Design review of a helical minibinder against a Clostridium DUF2892 domain-containing protein

The starting design was an 80-residue helical minibinder that lay against its target, a DUF2892 domain-containing protein from Clostridium, through its second and third helices and the loop between them. All structures and outcomes here were computed by a structure prediction model, and none has been checked by experiment.

Target sequence: MEINSVDIIRELLLKDNKSKSRFIPNSLERVRKNSNYKDNLRIVNDIINNVNYYKDKDEEFINKRIYEISMEWDIERILETHASILILTGLIFGTCINRKWYLLSATAGAFLLQYAIQGWCLPIIPLRKAGVKTPYEICTEIIALKVLTYQKNN

Starting binder sequence: SSEELKELYKQIGDTLAYARAVRKKKNTKKINIIIEILEPISGRVAGAIAADEDDELAKIFRRILARINRALEAEVKKLQ

This is the structural model for those sequences.
Amino acid sequence: MEINSVDIIRELLLKDNKSKSRFIPNSLERVRKNSNYKDNLRIVNDIINNVNYYKDKDEEFINKRIYEISMEWDIERILETHASILILTGLIFGTCINRKWYLLSATAGAFLLQYAIQGWCLPIIPLRKAGVKTPYEICTEIIALKVLTYQKNN
Amino acid sequence: SSEELKELYKQIGDTLAYARAVRKKKNTKKINIIIEILEPISGRVAGAIAADEDDELAKIFRRILARINRALEAEVKKLQ
Repeated sequence: MEINSVDIIRELLLKDNKSKSRFIPNSLERVRKNSNYKDNLRIVNDIINNVNYYKDKDEEFINKRIYEISMEWDIERILETHASILILTGLIFGTCINRKWYLLSATAGAFLLQYAIQGWCLPIIPLRKAGVKTPYEICTEIIALKVLTYQKNN
Repeated sequence: SSEELKELYKQIGDTLAYARAVRKKKNTKKINIIIEILEPISGRVAGAIAADEDDELAKIFRRILARINRALEAEVKKLQ
């Protein structure tokens, strides 16, 4: 079978995954395995539609898109950044204004700990609905666009 | 499980080395693209080994590697 960009997306993101969710899952696909199936499917369809959009574009546009995607913030970076900001804000305000602000730091730390252990926390739900990708999904889109470049030079 | 991924990583490395050797003889755009496809796949398999992933991921990447090998052999034929 000849190499095809959409086939690679389907192979990497849609194949039947027989690995069951574990209380302490491995590092690689924790978020996808614990995310809502409909949100995962919507993100895969968005990746496929994006790759199809670039089928008619010059290689220069495809390479520019690959660079843009490589700079895209994955869900892990977004969670870590926002949790860190909330923890620091809670510590500063808890010390300088009112001790009740330490609860903000404690809550953010609890969500980050749950995320670190289980690969899921409550804030992931709205982020996945918004279409925020995992590192694995970003890598898959990059590979698919590179395969598209090969197909266009065939 | 871990053994299959390590075998796959070695096979990807061998394929990369071969593709780079072919590029040295005749640098074509298609060989460069094949190398650019293989590099992130090698990284993903290395990450899977470090995470102690199961064999299902190895099966997926082995099928993809087979397609890349066929593309690479087709490009080598054109150089002959």

The binder's second helix followed the target's C-terminal helix, setting Ile33, Ile34, Ile37 and Pro40 against the stretch from target Ile143 to Tyr150. Its third helix covered the target's N-terminal region, with Phe61 and Ile64 on target Leu12 and Arg67 paired with target Glu11. Binder Glu53, in the loop, reached target Asn26 and Leu28. Each variant was made from the current lead, initially this design, and compared with it.

The first variant, Ile37Ala, ranked far lower, and the model could not place it reliably on the target. Ile37, in the second helix, had rested against target Lys146 and Val147. Alanine's methyl group probably left too much of that space empty.

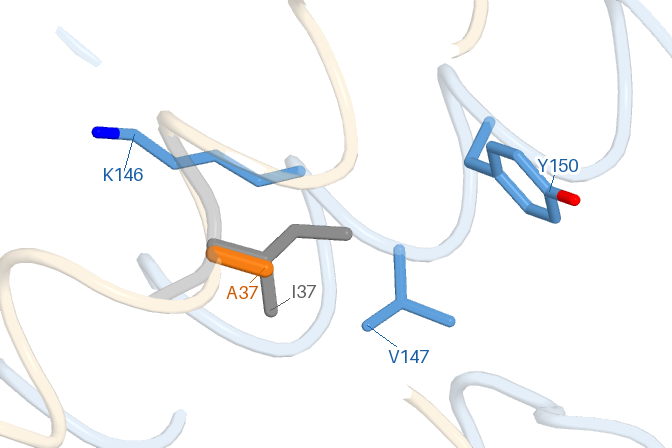
Ile37Ala laid onto the earlier design's pose, with the old side chain in gray, the new one in orange and target Lys146, Val147 and Tyr150 in blue. Here and below, any dashes link polar atoms that lie close in one sampled model; only those that persist from model to model count as bonds in the text.

With Glu56Tyr, computed binding went down sharply and no dependable binding mode emerged. Glu56, in the third helix, had only grazed target Lys18, so its contacts do not explain the size of the loss. An acid may suit this lysine-bearing surface better than a bulky ring.

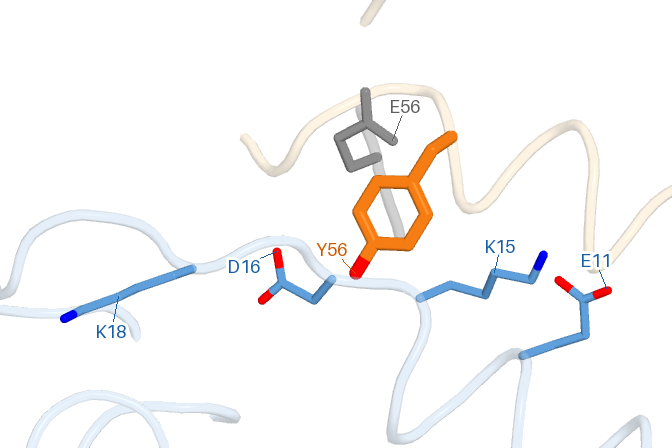
Glu56Tyr with target Glu11, Lys15, Asp16 and Lys18.

Ile68Ala was a much poorer predicted binder, and its position on the target was uncertain. Ile68 had made only marginal contact with target Ile3. Its hydrophobic bulk may also have supported the third helix within the binder's own fold.

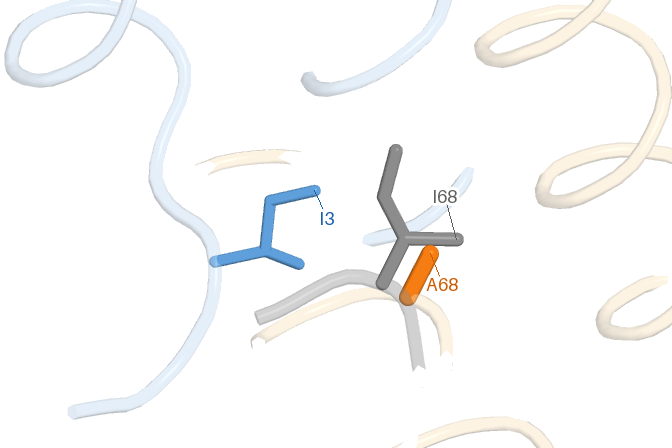
Ile68Ala laid onto the earlier design's pose, near target Ile3.

Leu57Asn ranked higher and became the current lead. Early in the third helix, the leucine had brushed target Leu28 and Tyr136, whereas the asparagine lay loosely by target Lys15. Binder Arg44 also gained a hydrogen bond to the backbone of target Tyr136 and contact with Thr140. A small polar residue may have let this end of the binder settle better.

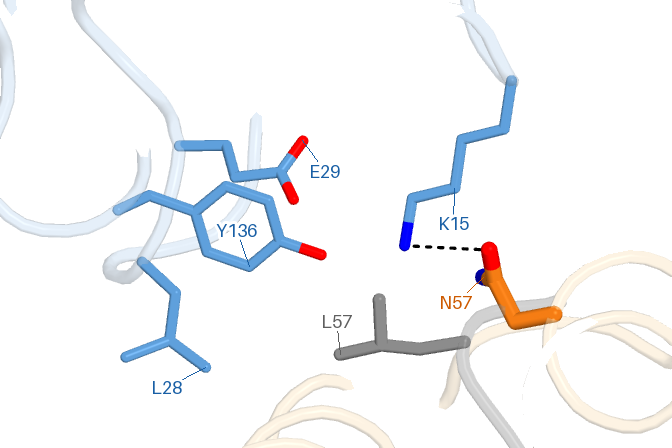
Leu57Asn with target Lys15, Leu28, Glu29 and Tyr136.

Glu36Ala and Arg70Gln together were computed to be strongly unfavorable, leaving no trustworthy complex. In the current lead, Glu36 of the second helix formed a salt bridge with target Lys146, while Arg70 of the third lay against target Met1 and hydrogen-bonded to its backbone. Both edits removed a charge and shortened a side chain, and this variant could not separate their effects.

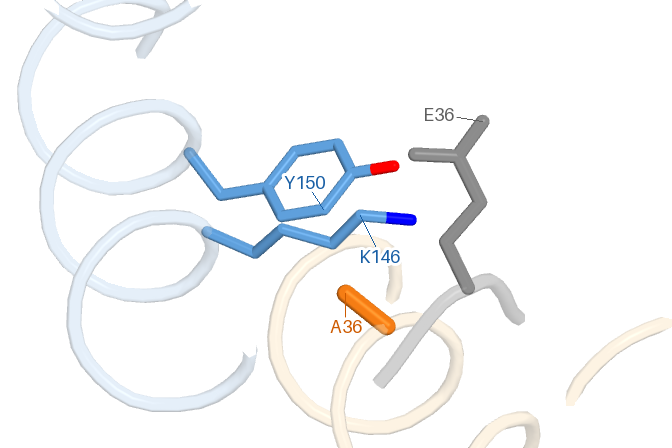
Glu36Ala with target Lys146 and Tyr150.

Pro40Leu left computed binding essentially unchanged and was not kept. Leucine preserved the proline's contact with target Ile143 and also reached Lys146. Elsewhere, binder Arg44 left target Thr140 and binder Glu53 lost a salt bridge with target Lys33, which may have offset any gain.

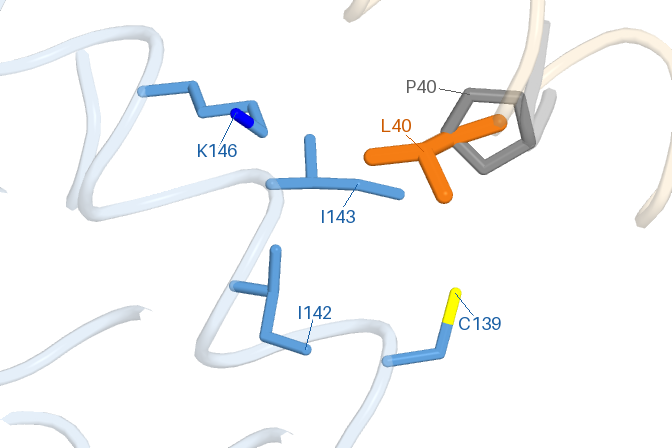
Pro40Leu with target Cys139, Ile142, Ile143 and Lys146.

Glu75Ile was predicted to bind far more weakly, with no clear placement on the target. Glu75, late in the third helix, had leaned on target Tyr150 and hydrogen-bonded to it. An isoleucine side chain cannot make that bond, a plausible cause of the drop.

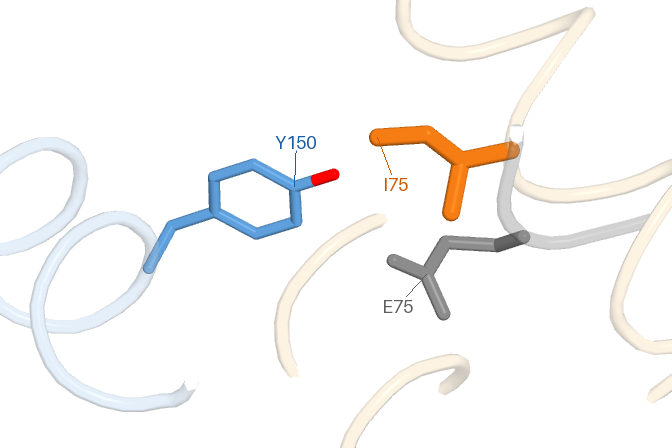
Glu75Ile laid onto the earlier design's pose, beside target Tyr150.

For Glu53Asp, computed binding went up, and the edit was carried forward alongside Asn57. The loop glutamate had formed a salt bridge with target Lys33, while the aspartate only skimmed target Leu28. These contacts do not account for the gain, though a shorter side chain with the same charge might favor a better loop shape.

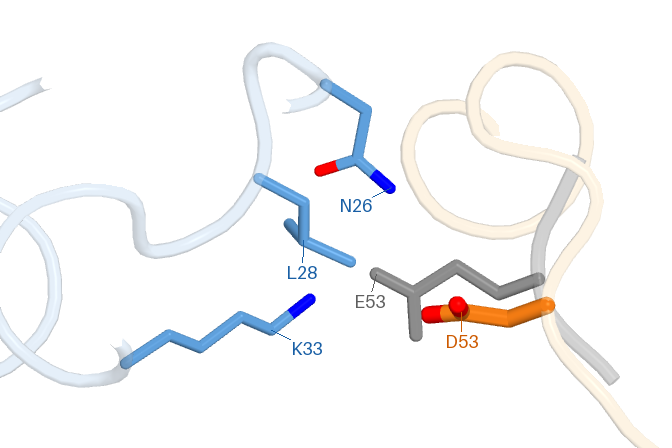
Glu53Asp with target Asn26, Leu28 and Lys33.

Glu36Ala, now on its own, ranked lower. Alanine still touched target Lys146 and made a backbone hydrogen bond with it, but the salt bridge was gone. So were the hydrogen bonds from binder Asn57 to target Lys15 and from the backbone of binder Ala71 to target Tyr150. The milder loss suggests that Arg70Gln had added to the earlier pair's decline, although the lead had changed in between.

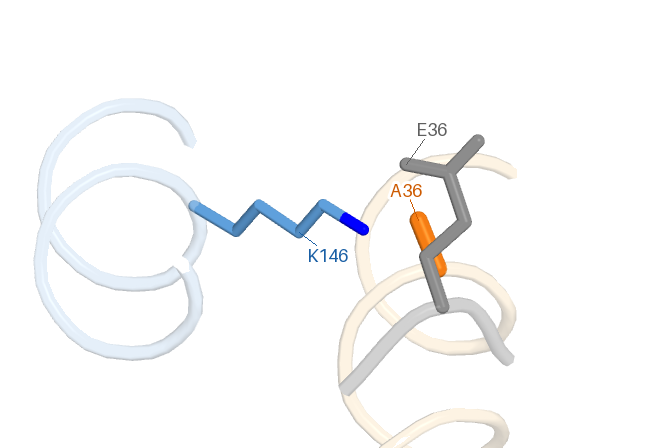
Glu36Ala with target Lys146.

Glu75Asp was computed to be highly unfavorable, and the model found no convincing fit. Aspartate kept the charge but was one methylene shorter. Taken with the isoleucine result, this suggests that the hydrogen bond to target Tyr150 required both a polar tip and glutamate's reach.

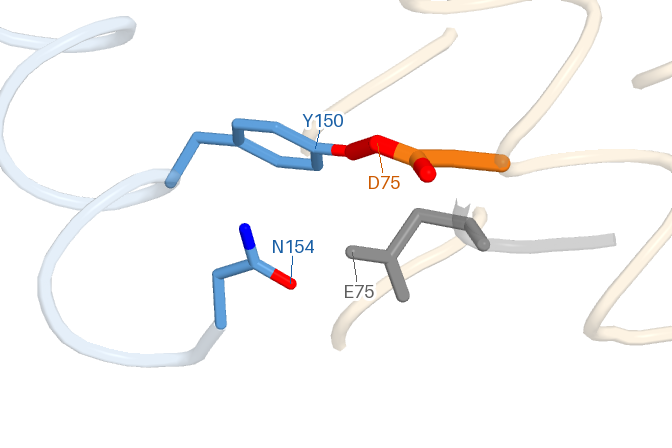
Glu75Asp with target Tyr150 and Asn154.

Pro40Phe ranked far below the current lead and could not be docked with any certainty. Since leucine had been tolerated here, proline itself was apparently not essential. More likely, the space beside target Ile143 could accept an aliphatic side chain but not a large, rigid ring.

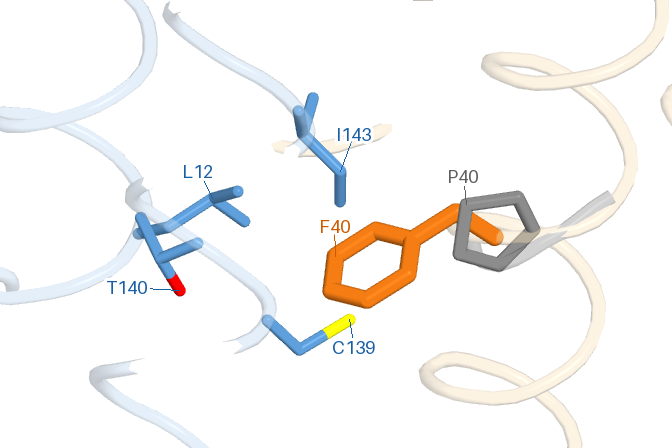
Pro40Phe laid onto the earlier design's pose, among target Leu12, Cys139, Thr140 and Ile143.

Combining Asn57Gln with Arg67Val gave a much poorer predicted binder with an unresolved binding mode. Asn57 had hydrogen-bonded to target Lys15. Arg67 had stretched along target Met1, Glu2 and Ile3 and formed a salt bridge with Glu11. Valine offers neither that length nor that charge, and glutamine may have misplaced its amide, but neither edit can be blamed alone.

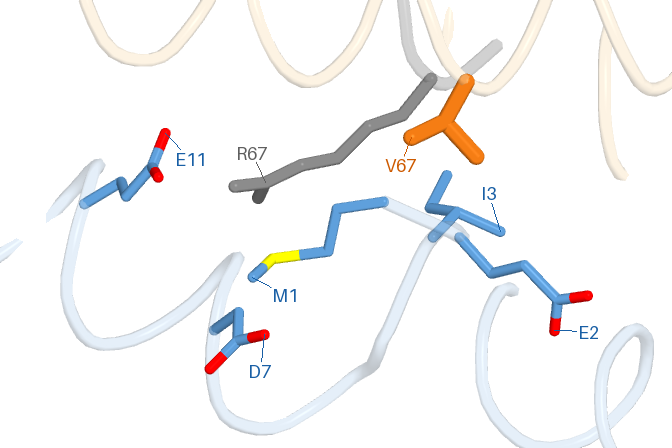
Arg67Val laid onto the earlier design's pose, with target Met1, Glu2, Ile3, Asp7 and Glu11.

Computed binding fell steeply with Lys29Tyr, which had no reliable placement. Lys29, near the start of the second helix, had formed a salt bridge with target Glu59. A neutral aromatic side chain could not replace that pairing, which probably helped secure this edge of the interface.

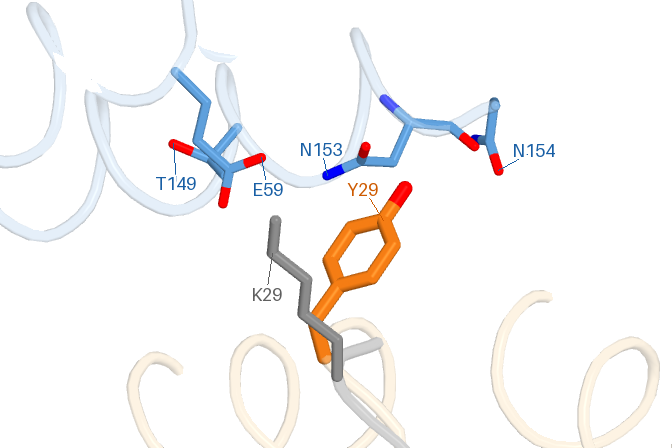
Lys29Tyr laid onto the earlier design's pose, with target Glu59, Thr149, Asn153 and Asn154.

Ile60Glu was predicted to bind more weakly. Like the isoleucine, the glutamate lay against target Glu11 and Lys15, but it brought a negative charge close to Glu11. Binder Arg67 switched its salt bridge from target Glu11 to Asp7, and binder Asn57 lost its bond to Lys15. Repulsion probably unsettled this network, and a new salt bridge between binder Asp53 and target Lys33 did not make up for it.

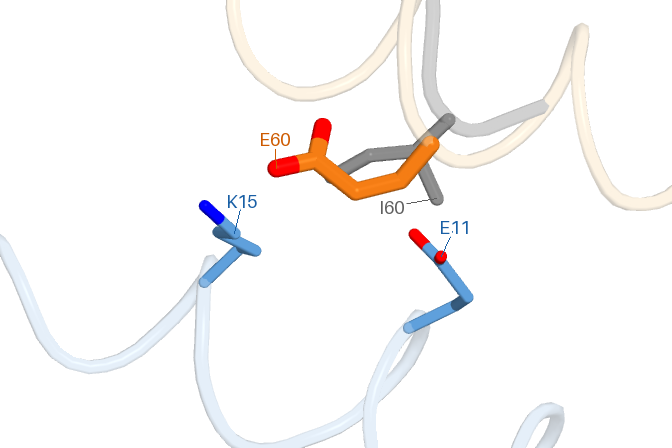
Ile60Glu with target Glu11 and Lys15.

The variant carrying Arg44Gln and Gly47Lys ranked higher, and both second-helix edits joined the current lead. Arg44 had hydrogen-bonded to target Tyr136 and Thr140 and touched Cys139, of which glutamine retained only the Cys139 contact. Gly47 had no steady partner, and lysine just reached target Leu28. Binder Ile41 now met target Ile143 and the backbone of binder Asp52 bonded to target Asn26, while binder Glu36 traded its salt bridge with target Lys146 for a backbone hydrogen bond. The binder may have seated better, or replacing glycine may have steadied the helix, but neither edit was tested alone.

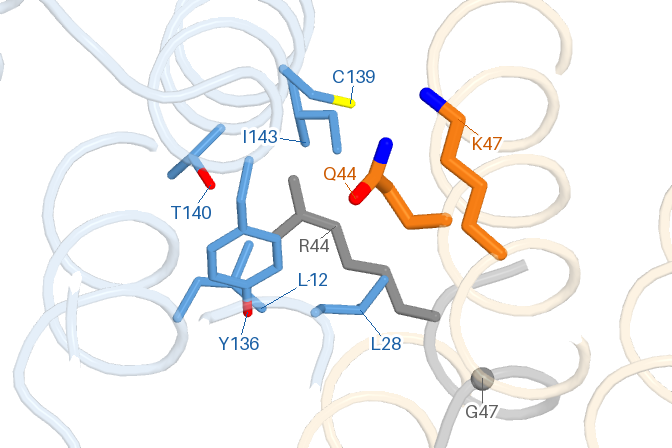
Arg44Gln and Gly47Lys with target Leu12, Leu28, Tyr136, Cys139, Thr140 and Ile143.

Glu36Pro ranked far lower. Proline kept the same contacts with target Lys146, and binder Lys29 and Gln44 even gained some, but the loop residues Asp52 and Asp53 lost their hold on target Asn26, Ser27 and Leu28. Proline lacks the amide hydrogen a helix uses, so it may have bent the second helix and displaced the distant loop.

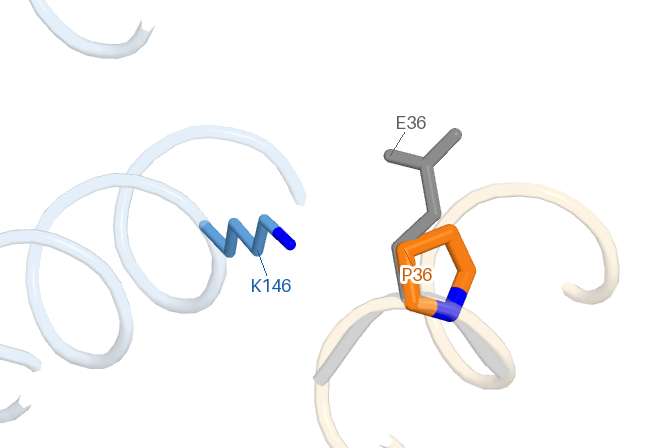
Glu36Pro with target Lys146.

Arg67Gln was computed to be unfavorable. Glutamine stayed against target Ile3 and also touched Glu2, but the salt bridge with Glu11 disappeared, as did the binder loop's contacts with target Asn26 through Leu28. This single edit suggests that the positive charge mattered beside the acidic N-terminal region.

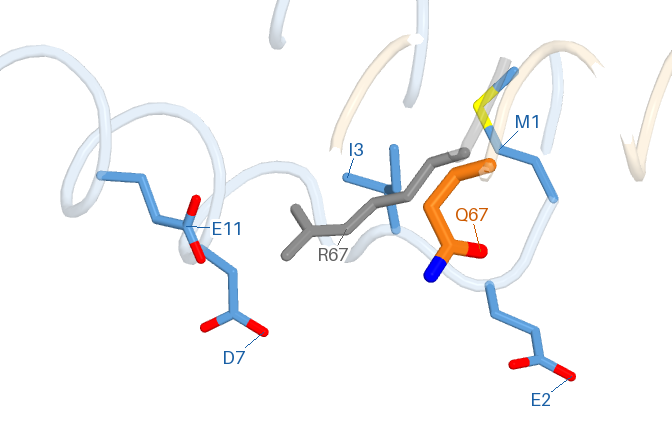
Arg67Gln with target Met1, Glu2, Ile3, Asp7 and Glu11.

Asn57Lys was predicted to bind much more weakly, and the model did not settle on a credible complex. Asn57 had by then only faint contact with target Lys15, Leu28 and Glu29. Lysine may have crowded the site or been repelled by Lys15. A preference for a compact polar residue would also fit the leucine and paired glutamine results.

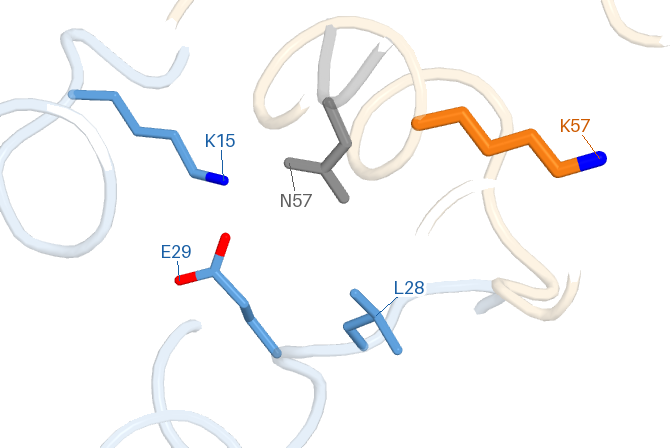
Asn57Lys laid onto the earlier design's pose, with target Lys15, Leu28 and Glu29.

Lys30Glu with Phe61Val sent computed binding far down and left the binder's position in doubt. Lys30 had lain along target Tyr150 and hydrogen-bonded to Asn154 and the backbone of Asn153, while Phe61 had covered target Leu12. Reversing the charge near the target's C-terminus or shrinking the hydrophobic contact could each have been responsible.

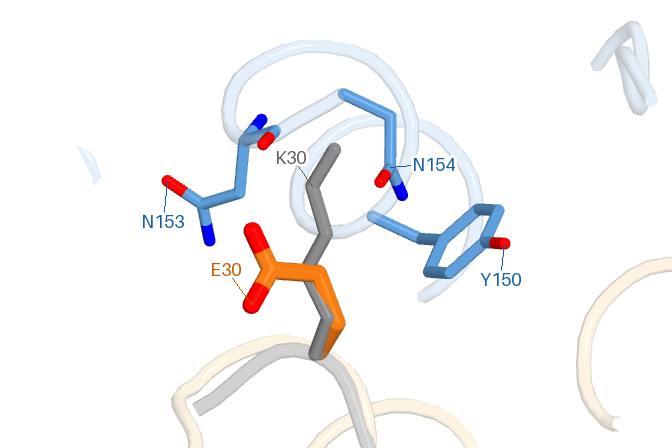
Lys30Glu with target Tyr150, Asn153 and Asn154.

The best design overall carried Arg44Gln, Gly47Lys, Glu53Asp and Leu57Asn. It ranked far higher than the starting design, and its interface was predicted with confidence.

Final binder sequence: SSEELKELYKQIGDTLAYARAVRKKKNTKKINIIIEILEPISGQVAKAIAADDDDENAKIFRRILARINRALEAEVKKLQ

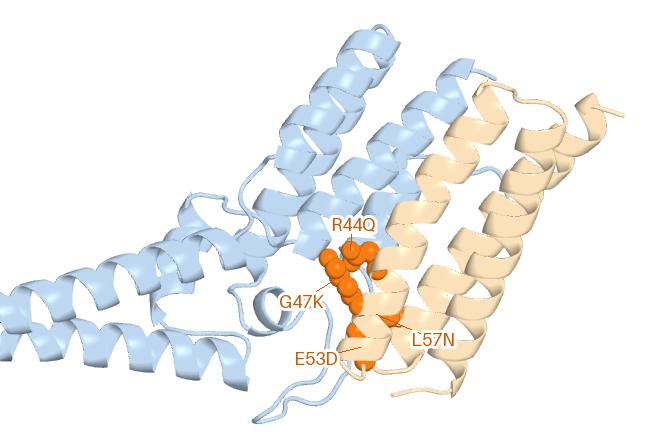
The whole final complex, with the target in pale blue, the binder in pale orange and the side chains that differ from the start as orange spheres.

The predictions favor a binder that covers the target's hydrophobic surfaces with closely fitted side chains. That means isoleucine at binder position 37 against target Lys146 and Val147, isoleucine at 68 near target Ile3, and proline or leucine at 40 against target Ile143. Binder Ile33, Ile34, Ile41, Phe61 and Ile64 completed this surface, though none was tested alone.

Around it, the predictions favor well-matched polar partners: binder Lys29 for target Glu59, Arg67 for target Glu11, Glu36 beside target Lys146, and a full-length Glu75 for target Tyr150. Lys30 and Arg70 contacted the target's termini but were changed only in pairs. The computed gains all came in and around the binder's loop, facing target Leu28, from a short Asp53, a compact Asn57 and the combination of Gln44 and Lys47. The predictions argue against shrinking the isoleucines at 37 and 68, aromatic rings at 29, 40 or 56, proline at 36, lysine at 57, and an acid at 60 next to target Glu11.